Client: A leucine on one of the target's helices sits amid this site, with prolines and glutamates nearby. The target is an N-acetyltransferase domain-containing protein: MDAAMPTEISFRQPTPDDAARCFEIETSAYEGDEAATLEKIATRIALYPEGFVILEADGKIAGFINSGCAFEVVMSDEEFKELVGHDPAAPNAVIMSVVVDPAEQGKGYSKLLMQHFIARMKAMDKKTIHLMCKEAHVPLYARMGYRYTRPSASDHGGMAWHEMVMEL

My starting design is a 64-residue minibinder that meets it with two helices: EEEEEGEGEEERRRRQRRIRSRLQQAAALIAAAIALEKGLSEEETKELRAIFLDIADEIADALQ

Folding the sequences together gives this model.
Amino acid sequence: MDAAMPTEISFRQPTPDDAARCFEIETSAYEGDEAATLEKIATRIALYPEGFVILEADGKIAGFINSGCAFEVVMSDEEFKELVGHDPAAPNAVIMSVVVDPAEQGKGYSKLLMQHFIARMKAMDKKTIHLMCKEAHVPLYARMGYRYTRPSASDHGGMAWHEMVMEL
Amino acid sequence: EEEEEGEGEEERRRRQRRIRSRLQQAAALIAAAIALEKGLSEEETKELRAIFLDIADEIADALQ
């Protein structure tokens, strides 16, 4: 028997049963109160599973990416994080977050999740994908095909967030 | 005698959107709970969710 087998990577939509494990990953990846609640994760899974991508490594959930869709994209809309204004028929996808289990970090899984998500949005005939990121990550997303559009709301005491869009 | 409305067009649209979203969230969670309870397949769960979301949208339309 070989000493090492390649890790089997697969992607899928969530089911209601996945909420608990996704919540465990969410809370493990963030410290303190910054993690989304179980209820919020369950709602995102229940309302728009088609825009929620789970990455499995050797049959176990290692990370996920989730999203909503809008006809008018306003990245500063805090209510959209609760999917207020979400419409799955809308052509513009907005990424909520990309999360990888700390035990599985450093393996490129966030990049694989993004690549798969892009392909899925194309298959769903979405016109754009929007995200926000810190300045340091702008070159990374630009290499993936995102275009810089504008700085988001400025923070006098911190780093600015930057809006980017991919046209599909 | 006409009363002056203090609510702007943008505020009314935001309120209507919030109401629709709350109805859709409740509908999706109910469908998910039923699907889990009954052990529905992925396809059956998707169909049930669509039914509940259609009802939620009809209620939201009636409240506009």
């Amino acid at each position: 028997m070989d000493a090492a087998m390649p890790t089997e990577i697969s992607f899928r939509q969530p089911t209601p049963d996945d909420a608990a494990r996704c919540f465990e990953i969410e809370t493990s990846a963030y410290e303190g109160d910054e993690a989304a609640t179980l209820e919020k994760i369950a709602t995102r899974i229940a309302l728009y599973p088609e825009g929620f991508v789970i990455l499995e490594a050797d049959g176990k959930i290692a990370g996920f990416i989730n999203s909503g869709c809008a006809f008018e994209v306003v990245m500063s809309d805090e209510e959209f994080k609760e999917l207020v204004g979400h419409d799955p028929a809308a052509p513009n996808a907005v990424i909520m977050s990309v999360v990888v289990d700390p035990a599985e970090q450093g393996k490129g899984y966030s990049k694989l999740l993004m690549q798969h998500f892009i392909a899925r949005m194309k298959a769903m005939d979405k016109k754009t994908i929007h995200l926000m990121c810190k300045e340091a990550h702008v070159p990374l997303y630009a290499r993936m095909g995102y275009r810089y559009t504008r700085p988001s709301a400025s923070d006098h005491g911190g780093m600015a967030w930057h809006e980017m869009v991919m046209e599909l | 005698e006409e009363e002056e409305e203090g609510e702007g067009e943008e505020e009314r649209r935001r309120r209507q959107r919030r109401i629709r979203s709350r109805l859709q969230q409740a509908a999706a969670l109910i469908a998910a709970a039923i699907a889990l309870e009954k052990g529905l397949s992925e396809e059956e769960t998707k169909e049930l969710r669509a039914i509940f979301l259609d009802i939620a949208d009809e209620i939201a339309d009636a409240l506009q």

Consultant: Every structure and binding effect here is predicted from models, not measured.

Client: On the binder's second helix, Lys46 grazes the target's Glu50. Would ordering Lys46 to Glu give me a better binder?

Consultant: No, a worse one is predicted, so keep the starting design. Glu46 only brushes the target's Gln13, although binder Leu36 gains contact with target Pro16. Swapping a positive charge for a negative one near Glu50 probably introduces repulsion.

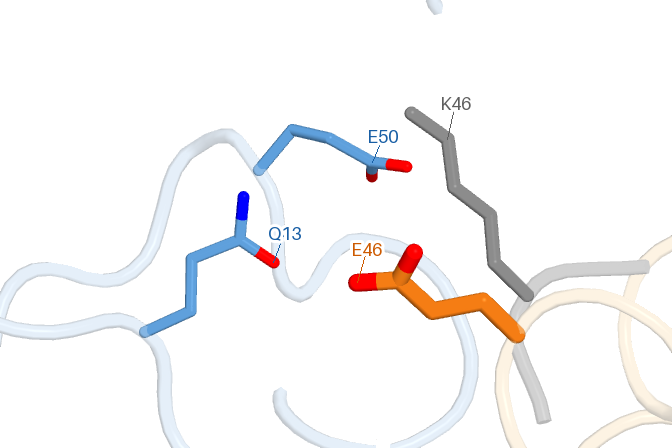
Binder Lys46 to Glu beside target Gln13 and Glu50, with the old side chain gray, the new one orange and target residues blue. Only one of the repeated predictions is pictured each time, with dashes for its possible hydrogen bonds; the text counts only contacts that most of the models share.

Client: Ala50, on the same binder helix, has no lasting contact with the target. I claim Ala50 to Asp binds about as well as the start. True or false?

Consultant: False; it is predicted to bind far better, and becomes the current lead. Asp50 makes no lasting contact either. Elsewhere, binder Leu36 and Thr45 settle against target Pro16, and Lys46 hydrogen-bonds to target Gln13, while binder Arg49 leaves target Pro49. The helices may sit differently, but the contacts don't explain how aspartate would cause that.

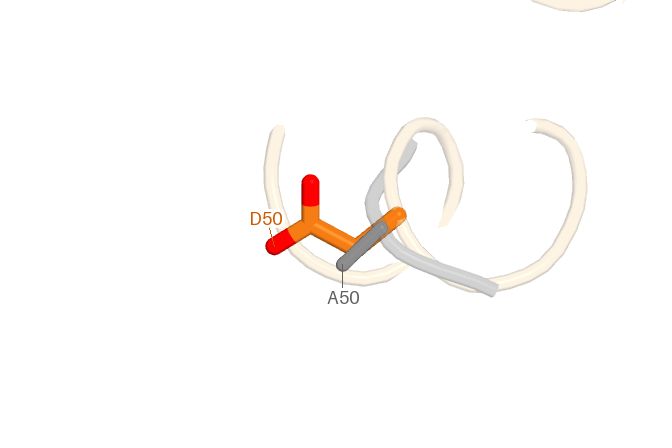
Binder Ala50 to Asp, with no target residue near enough to draw.

Client: Glu10, early in the binder's first helix, also stays clear of the target. Does Glu10 to Arg hurt or help?

Consultant: Neither, by prediction, so Glu10 stays. Arginine finds no steady partner, and charge probably matters little this far from the interface.

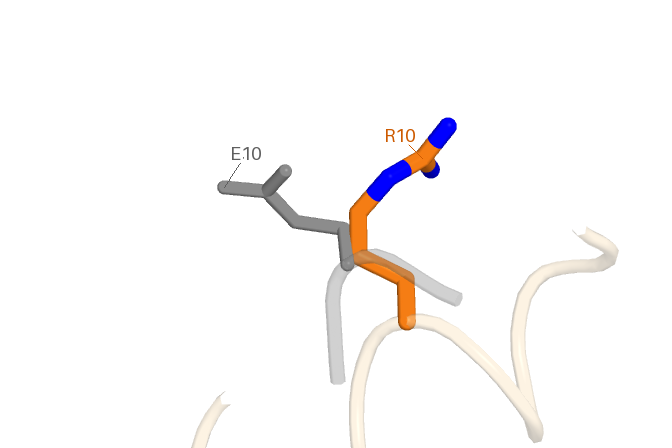
Binder Glu10 to Arg, with no target residue within drawing range.

Client: Further along that helix, Gln25 rests against target Thr43 and hydrogen-bonds to the backbone of target Glu82. Any binding penalty from Gln25 to Ala?

Consultant: Yes, a penalty is predicted, and we keep the current lead. Alanine loses the hydrogen bond and hardly reaches Thr43. A lone methyl group seems too small for this space.

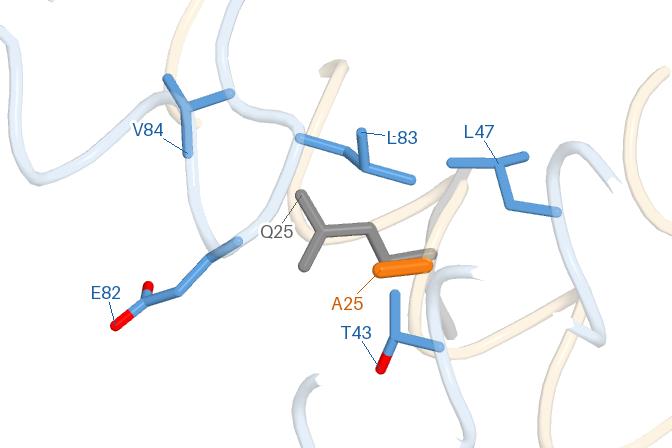
Binder Gln25 to Ala among target Thr43, Leu47, Glu82, Leu83 and Val84.

Client: One turn on, binder Ala28 nestles against target Ala46 and Leu47. Would ordering Ala28 to Arg improve my binder?

Consultant: No, it is predicted to be far worse, so Ala28 stays. The variant has no reliable placement on the target. I infer that a long, charged side chain cannot fit where the helices approach so closely.

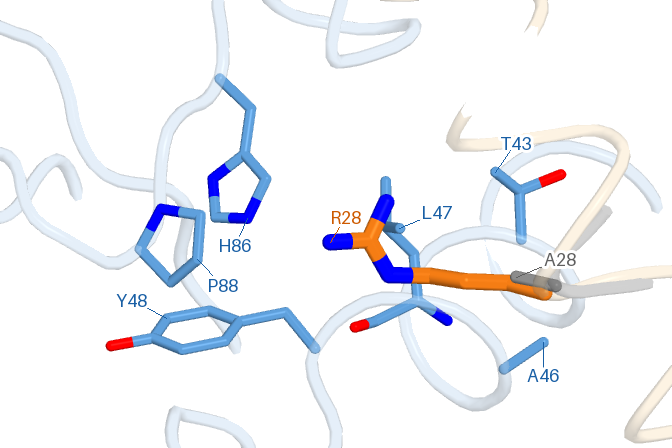
Binder Ala28 to Arg, laid onto the earlier design's pose, near target Thr43, Ala46 and Leu47.

Client: On the binder's second helix, Arg49 lies against target Leu47, hydrogen-bonds to its backbone and forms a salt bridge with target Glu50. True or false: Arg49 to Met binds about as well as the current lead?

Consultant: False; predicted binding is far worse, and we drop the mutation. The modelled complex is too uncertain to read contacts from. Methionine offers a long nonpolar chain but neither charge nor a side-chain hydrogen-bond donor, so arginine's polar tip probably matters.

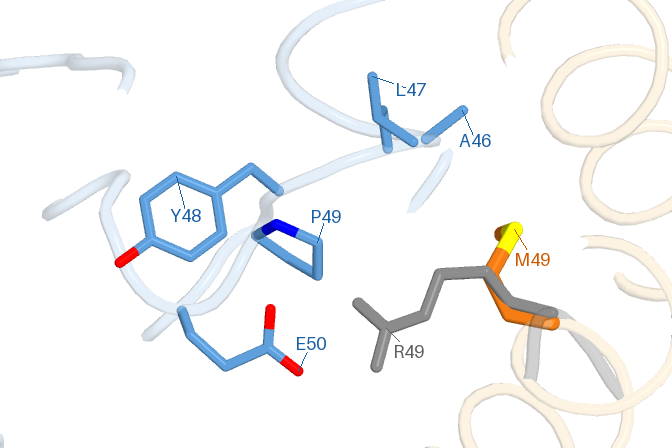
Binder Arg49 to Met, laid onto the earlier design's pose, near target Leu47, Pro49 and Glu50.

Client: Back to binder Ala28, against target Ala46 and Leu47. Say whether Ala28 to Gly hurts or helps.

Consultant: It hurts greatly in the prediction, leaving no dependable binding arrangement, so alanine stays. Glycine removes the methyl group that meets those residues, and it tends to loosen helices. Taken with arginine, this suggests a snug spot that needs a small side chain.

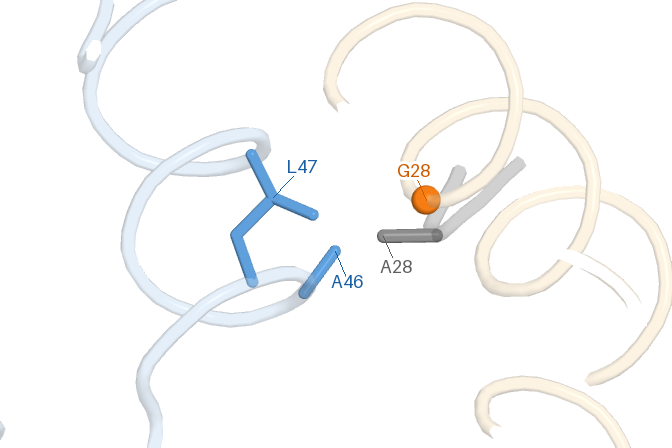
Binder Ala28 to Gly opposite target Ala46 and Leu47.

Client: Leu53, on the binder's second helix, also presses against target Leu47. Any penalty from Leu53 to Ala?

Consultant: Yes, a large predicted penalty, so we keep Leu53. Where the variant would sit is unclear. Alanine probably leaves Leu47 poorly covered, and it may also weaken packing between the binder's own helices.

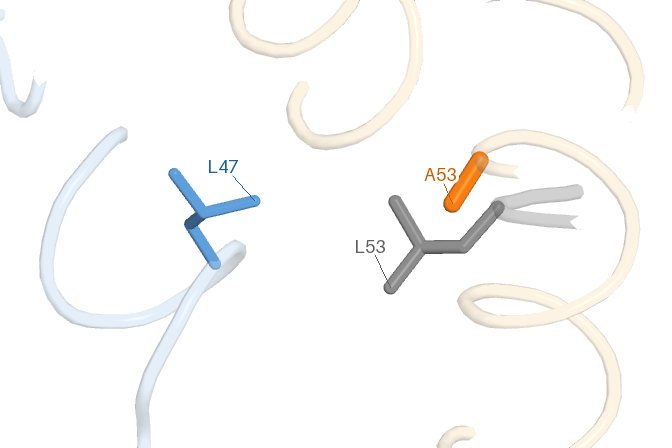
Binder Leu53 to Ala beside target Leu47.

Client: Near the start of that helix, Glu42 just skims target Gln13. Would ordering Glu42 to Gln get me a better binder?

Consultant: Yes, a better one is predicted, and it becomes the current lead. Gln42 hydrogen-bonds to the backbone of target Gln13 and Pro14 and lies along Gln13 and Thr15. Binder Lys46 also comes to rest against target Glu50. An amide can donate hydrogen bonds to backbone carbonyls, which a charged carboxylate cannot, and that likely suits this loop.

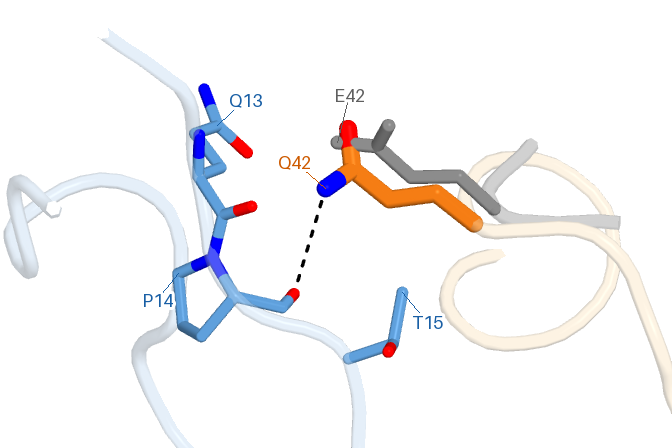
Binder Glu42 to Gln beside target Gln13, Pro14 and Thr15.

Client: On the binder's first helix, Leu29 leans on target Ala42. I claim Leu29 to Tyr binds about the same as the current lead. True or false?

Consultant: False; it is expected to bind far worse, so Leu29 stays. Tyrosine only grazes target Glu39, Ala42, Thr43 and Ala46, and binder Lys46 loses its packing against target Glu50. The ring may be too bulky to settle against this helix.

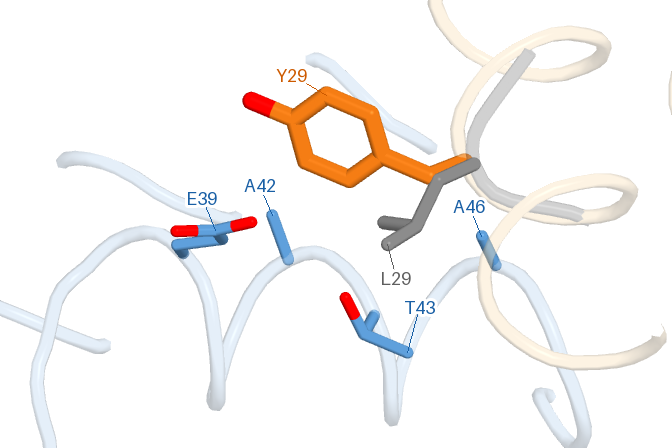
Binder Leu29 to Tyr facing target Glu39, Ala42, Thr43 and Ala46.

Client: Take binder Arg49 again, with its packing and backbone hydrogen bond at target Leu47 and its salt bridge to Glu50. Does Arg49 to Trp hurt or help?

Consultant: It is predicted to hurt badly, and arginine stays. No trustworthy complex emerges. Tryptophan can donate a hydrogen bond, but it is rigid and uncharged. Both it and methionine forfeit the salt bridge, suggesting that nonpolar bulk cannot replace arginine's charge and reach.

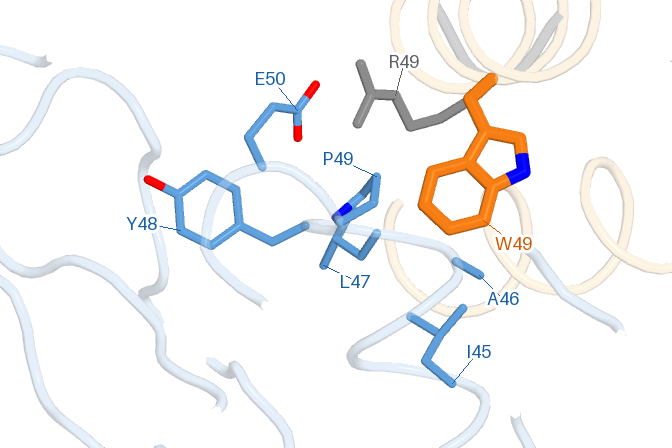
Binder Arg49 to Trp, laid onto the earlier design's pose, near target Ala46, Leu47, Pro49 and Glu50.

Client: Binder Gln25 still touches target Thr43 and hydrogen-bonds to the Glu82 backbone. Any penalty from Gln25 to Ile?

Consultant: None; it's a predicted bonus, and this is now the current lead. Isoleucine gives up the hydrogen bond but fits against target Thr43 and Val84. Binder Arg22 gains a salt bridge to target Glu79 and contact with Val84. Meanwhile, binder Leu29 leaves target Ala42, and Gln42 loses its bond to target Pro14. Nonpolar packing at position 25 seems to outweigh those losses.

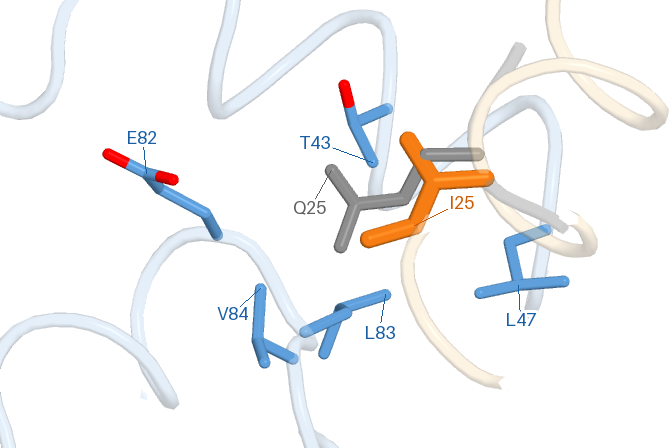
Binder Gln25 to Ile among target Thr43, Leu47, Glu82, Leu83 and Val84.

Client: That first-helix Arg22 now pairs with target Glu79 and Glu82 and lies over Val84. Would ordering Arg22 to Asn give me a better binder?

Consultant: No, an equivalent one is predicted, so we keep Arg22. Asparagine loses the salt bridges and scarcely meets Val84. Those charge pairs may be exposed to water and contribute little, which also makes them an unlikely source of the previous step's gain.

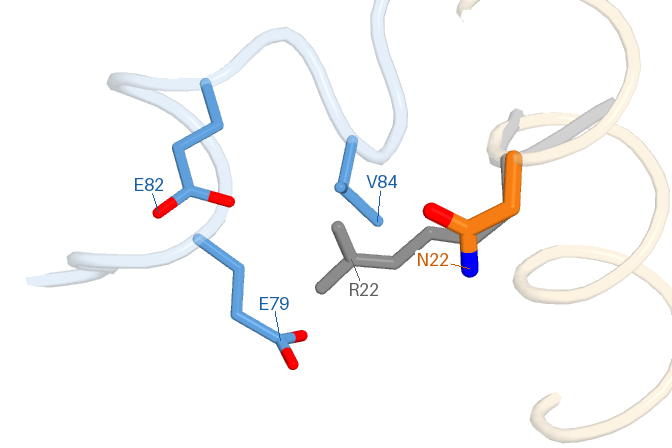
Binder Arg22 to Asn near target Glu79, Glu82 and Val84.

Client: Binder Ile25 sits against target Thr43 and Val84. True or false: Ile25 to Val binds about as well as the current lead?

Consultant: True, about equally in the prediction, and Ile25 stays. Valine keeps Thr43 and touches target Leu83 in place of Val84. Both side chains branch at the beta carbon, so they probably fill the space near the binder's backbone similarly.

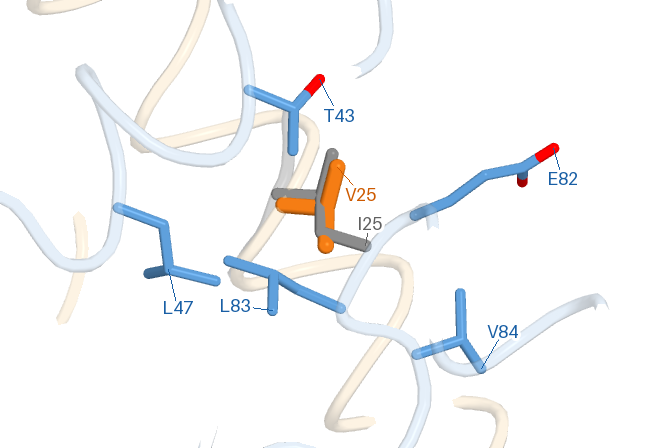
Binder Ile25 to Val among target Thr43, Leu47, Glu82, Leu83 and Val84.

Client: Binder Gln42 hydrogen-bonds to the target's Gln13 backbone and lies along Gln13 and Thr15. Say whether Gln42 to Arg hurts or helps.

Consultant: Neither, as modelled, so glutamine stays. Arginine preserves those contacts, consistent with this position favoring a hydrogen-bond donor. It also brings positive charge close to target Arg12, and binder Lys46 loses its packing against target Glu50, without an evident net cost.

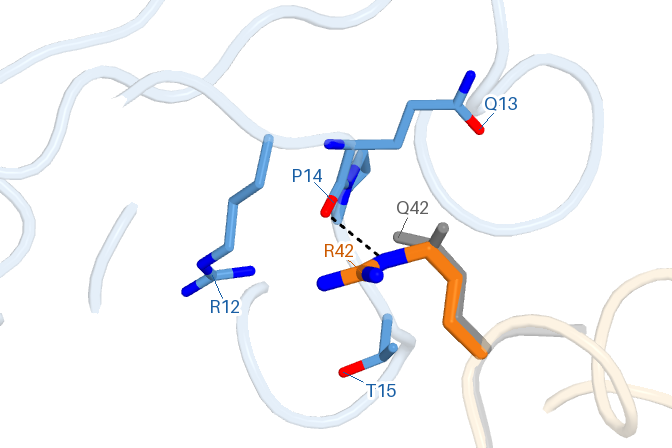
Binder Gln42 to Arg beside target Arg12, Gln13, Pro14 and Thr15.

Client: Returning to binder Ile25, against target Thr43 and Val84, is there any penalty from Ile25 to Leu?

Consultant: Yes, a large one is predicted, so we keep isoleucine. Leucine holds only Thr43, and the binder shifts. Binder Ser21 loses its hydrogen bond to the target's Gly85 backbone, and Arg22 leaves target Glu79 and Val84. New contacts from binder Arg17 to target Asp77 and binder Arg49 to target Pro49 apparently don't compensate. Leucine is isoleucine's size but branches further out, so shape is the likely cause.

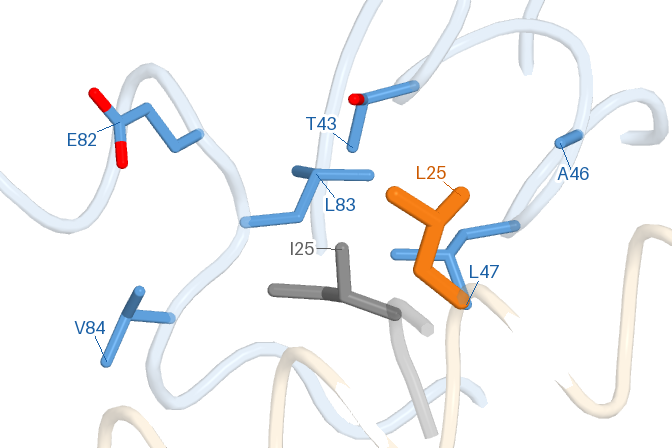
Binder Ile25 to Leu among target Thr43, Ala46, Leu47, Glu82, Leu83 and Val84.

Client: Which design comes out best overall?

Consultant: The one carrying Ala50 to Asp, Glu42 to Gln and Gln25 to Ile. It is predicted to bind far better than the start, with a confidently modelled interface: EEEEEGEGEEERRRRQRRIRSRLQIAAALIAAAIALEKGLSQEETKELRDIFLDIADEIADALQ

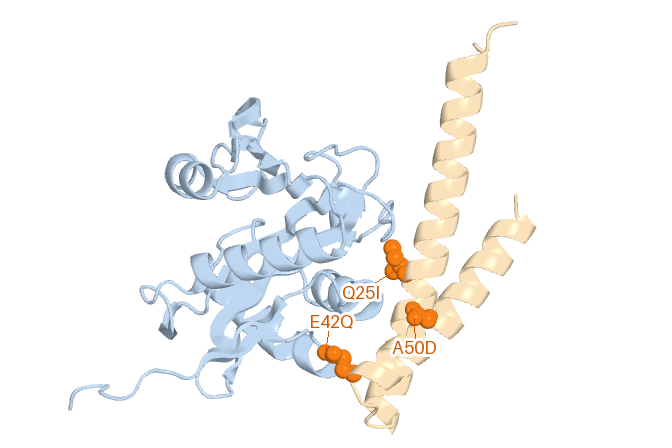
The whole final complex, target pale blue and binder pale orange, with side chains that differ from the start as orange spheres.

Client: So what does this target want from a binder?

Consultant: The predictions favor enclosing target Leu47 with a small alanine at binder position 28, a leucine at 53 and an arginine at 49 that also reaches target Glu50. Binder position 25 favors isoleucine or valine against target Thr43, and 42 favors a donor, glutamine or arginine, for the Gln13 backbone. Binder Ala32, Leu36 and Thr45 cover target Pro16, though their importance is untested. Aspartate at 50 is favored for unclear reasons, while 10 and 22 tolerated the substitutions tried.

At the binder's contact positions, the predictions argue against arginine or glycine at 28, methionine or tryptophan at 49, alanine at 53, alanine or leucine at 25, tyrosine at 29, and glutamate at 42 or 46.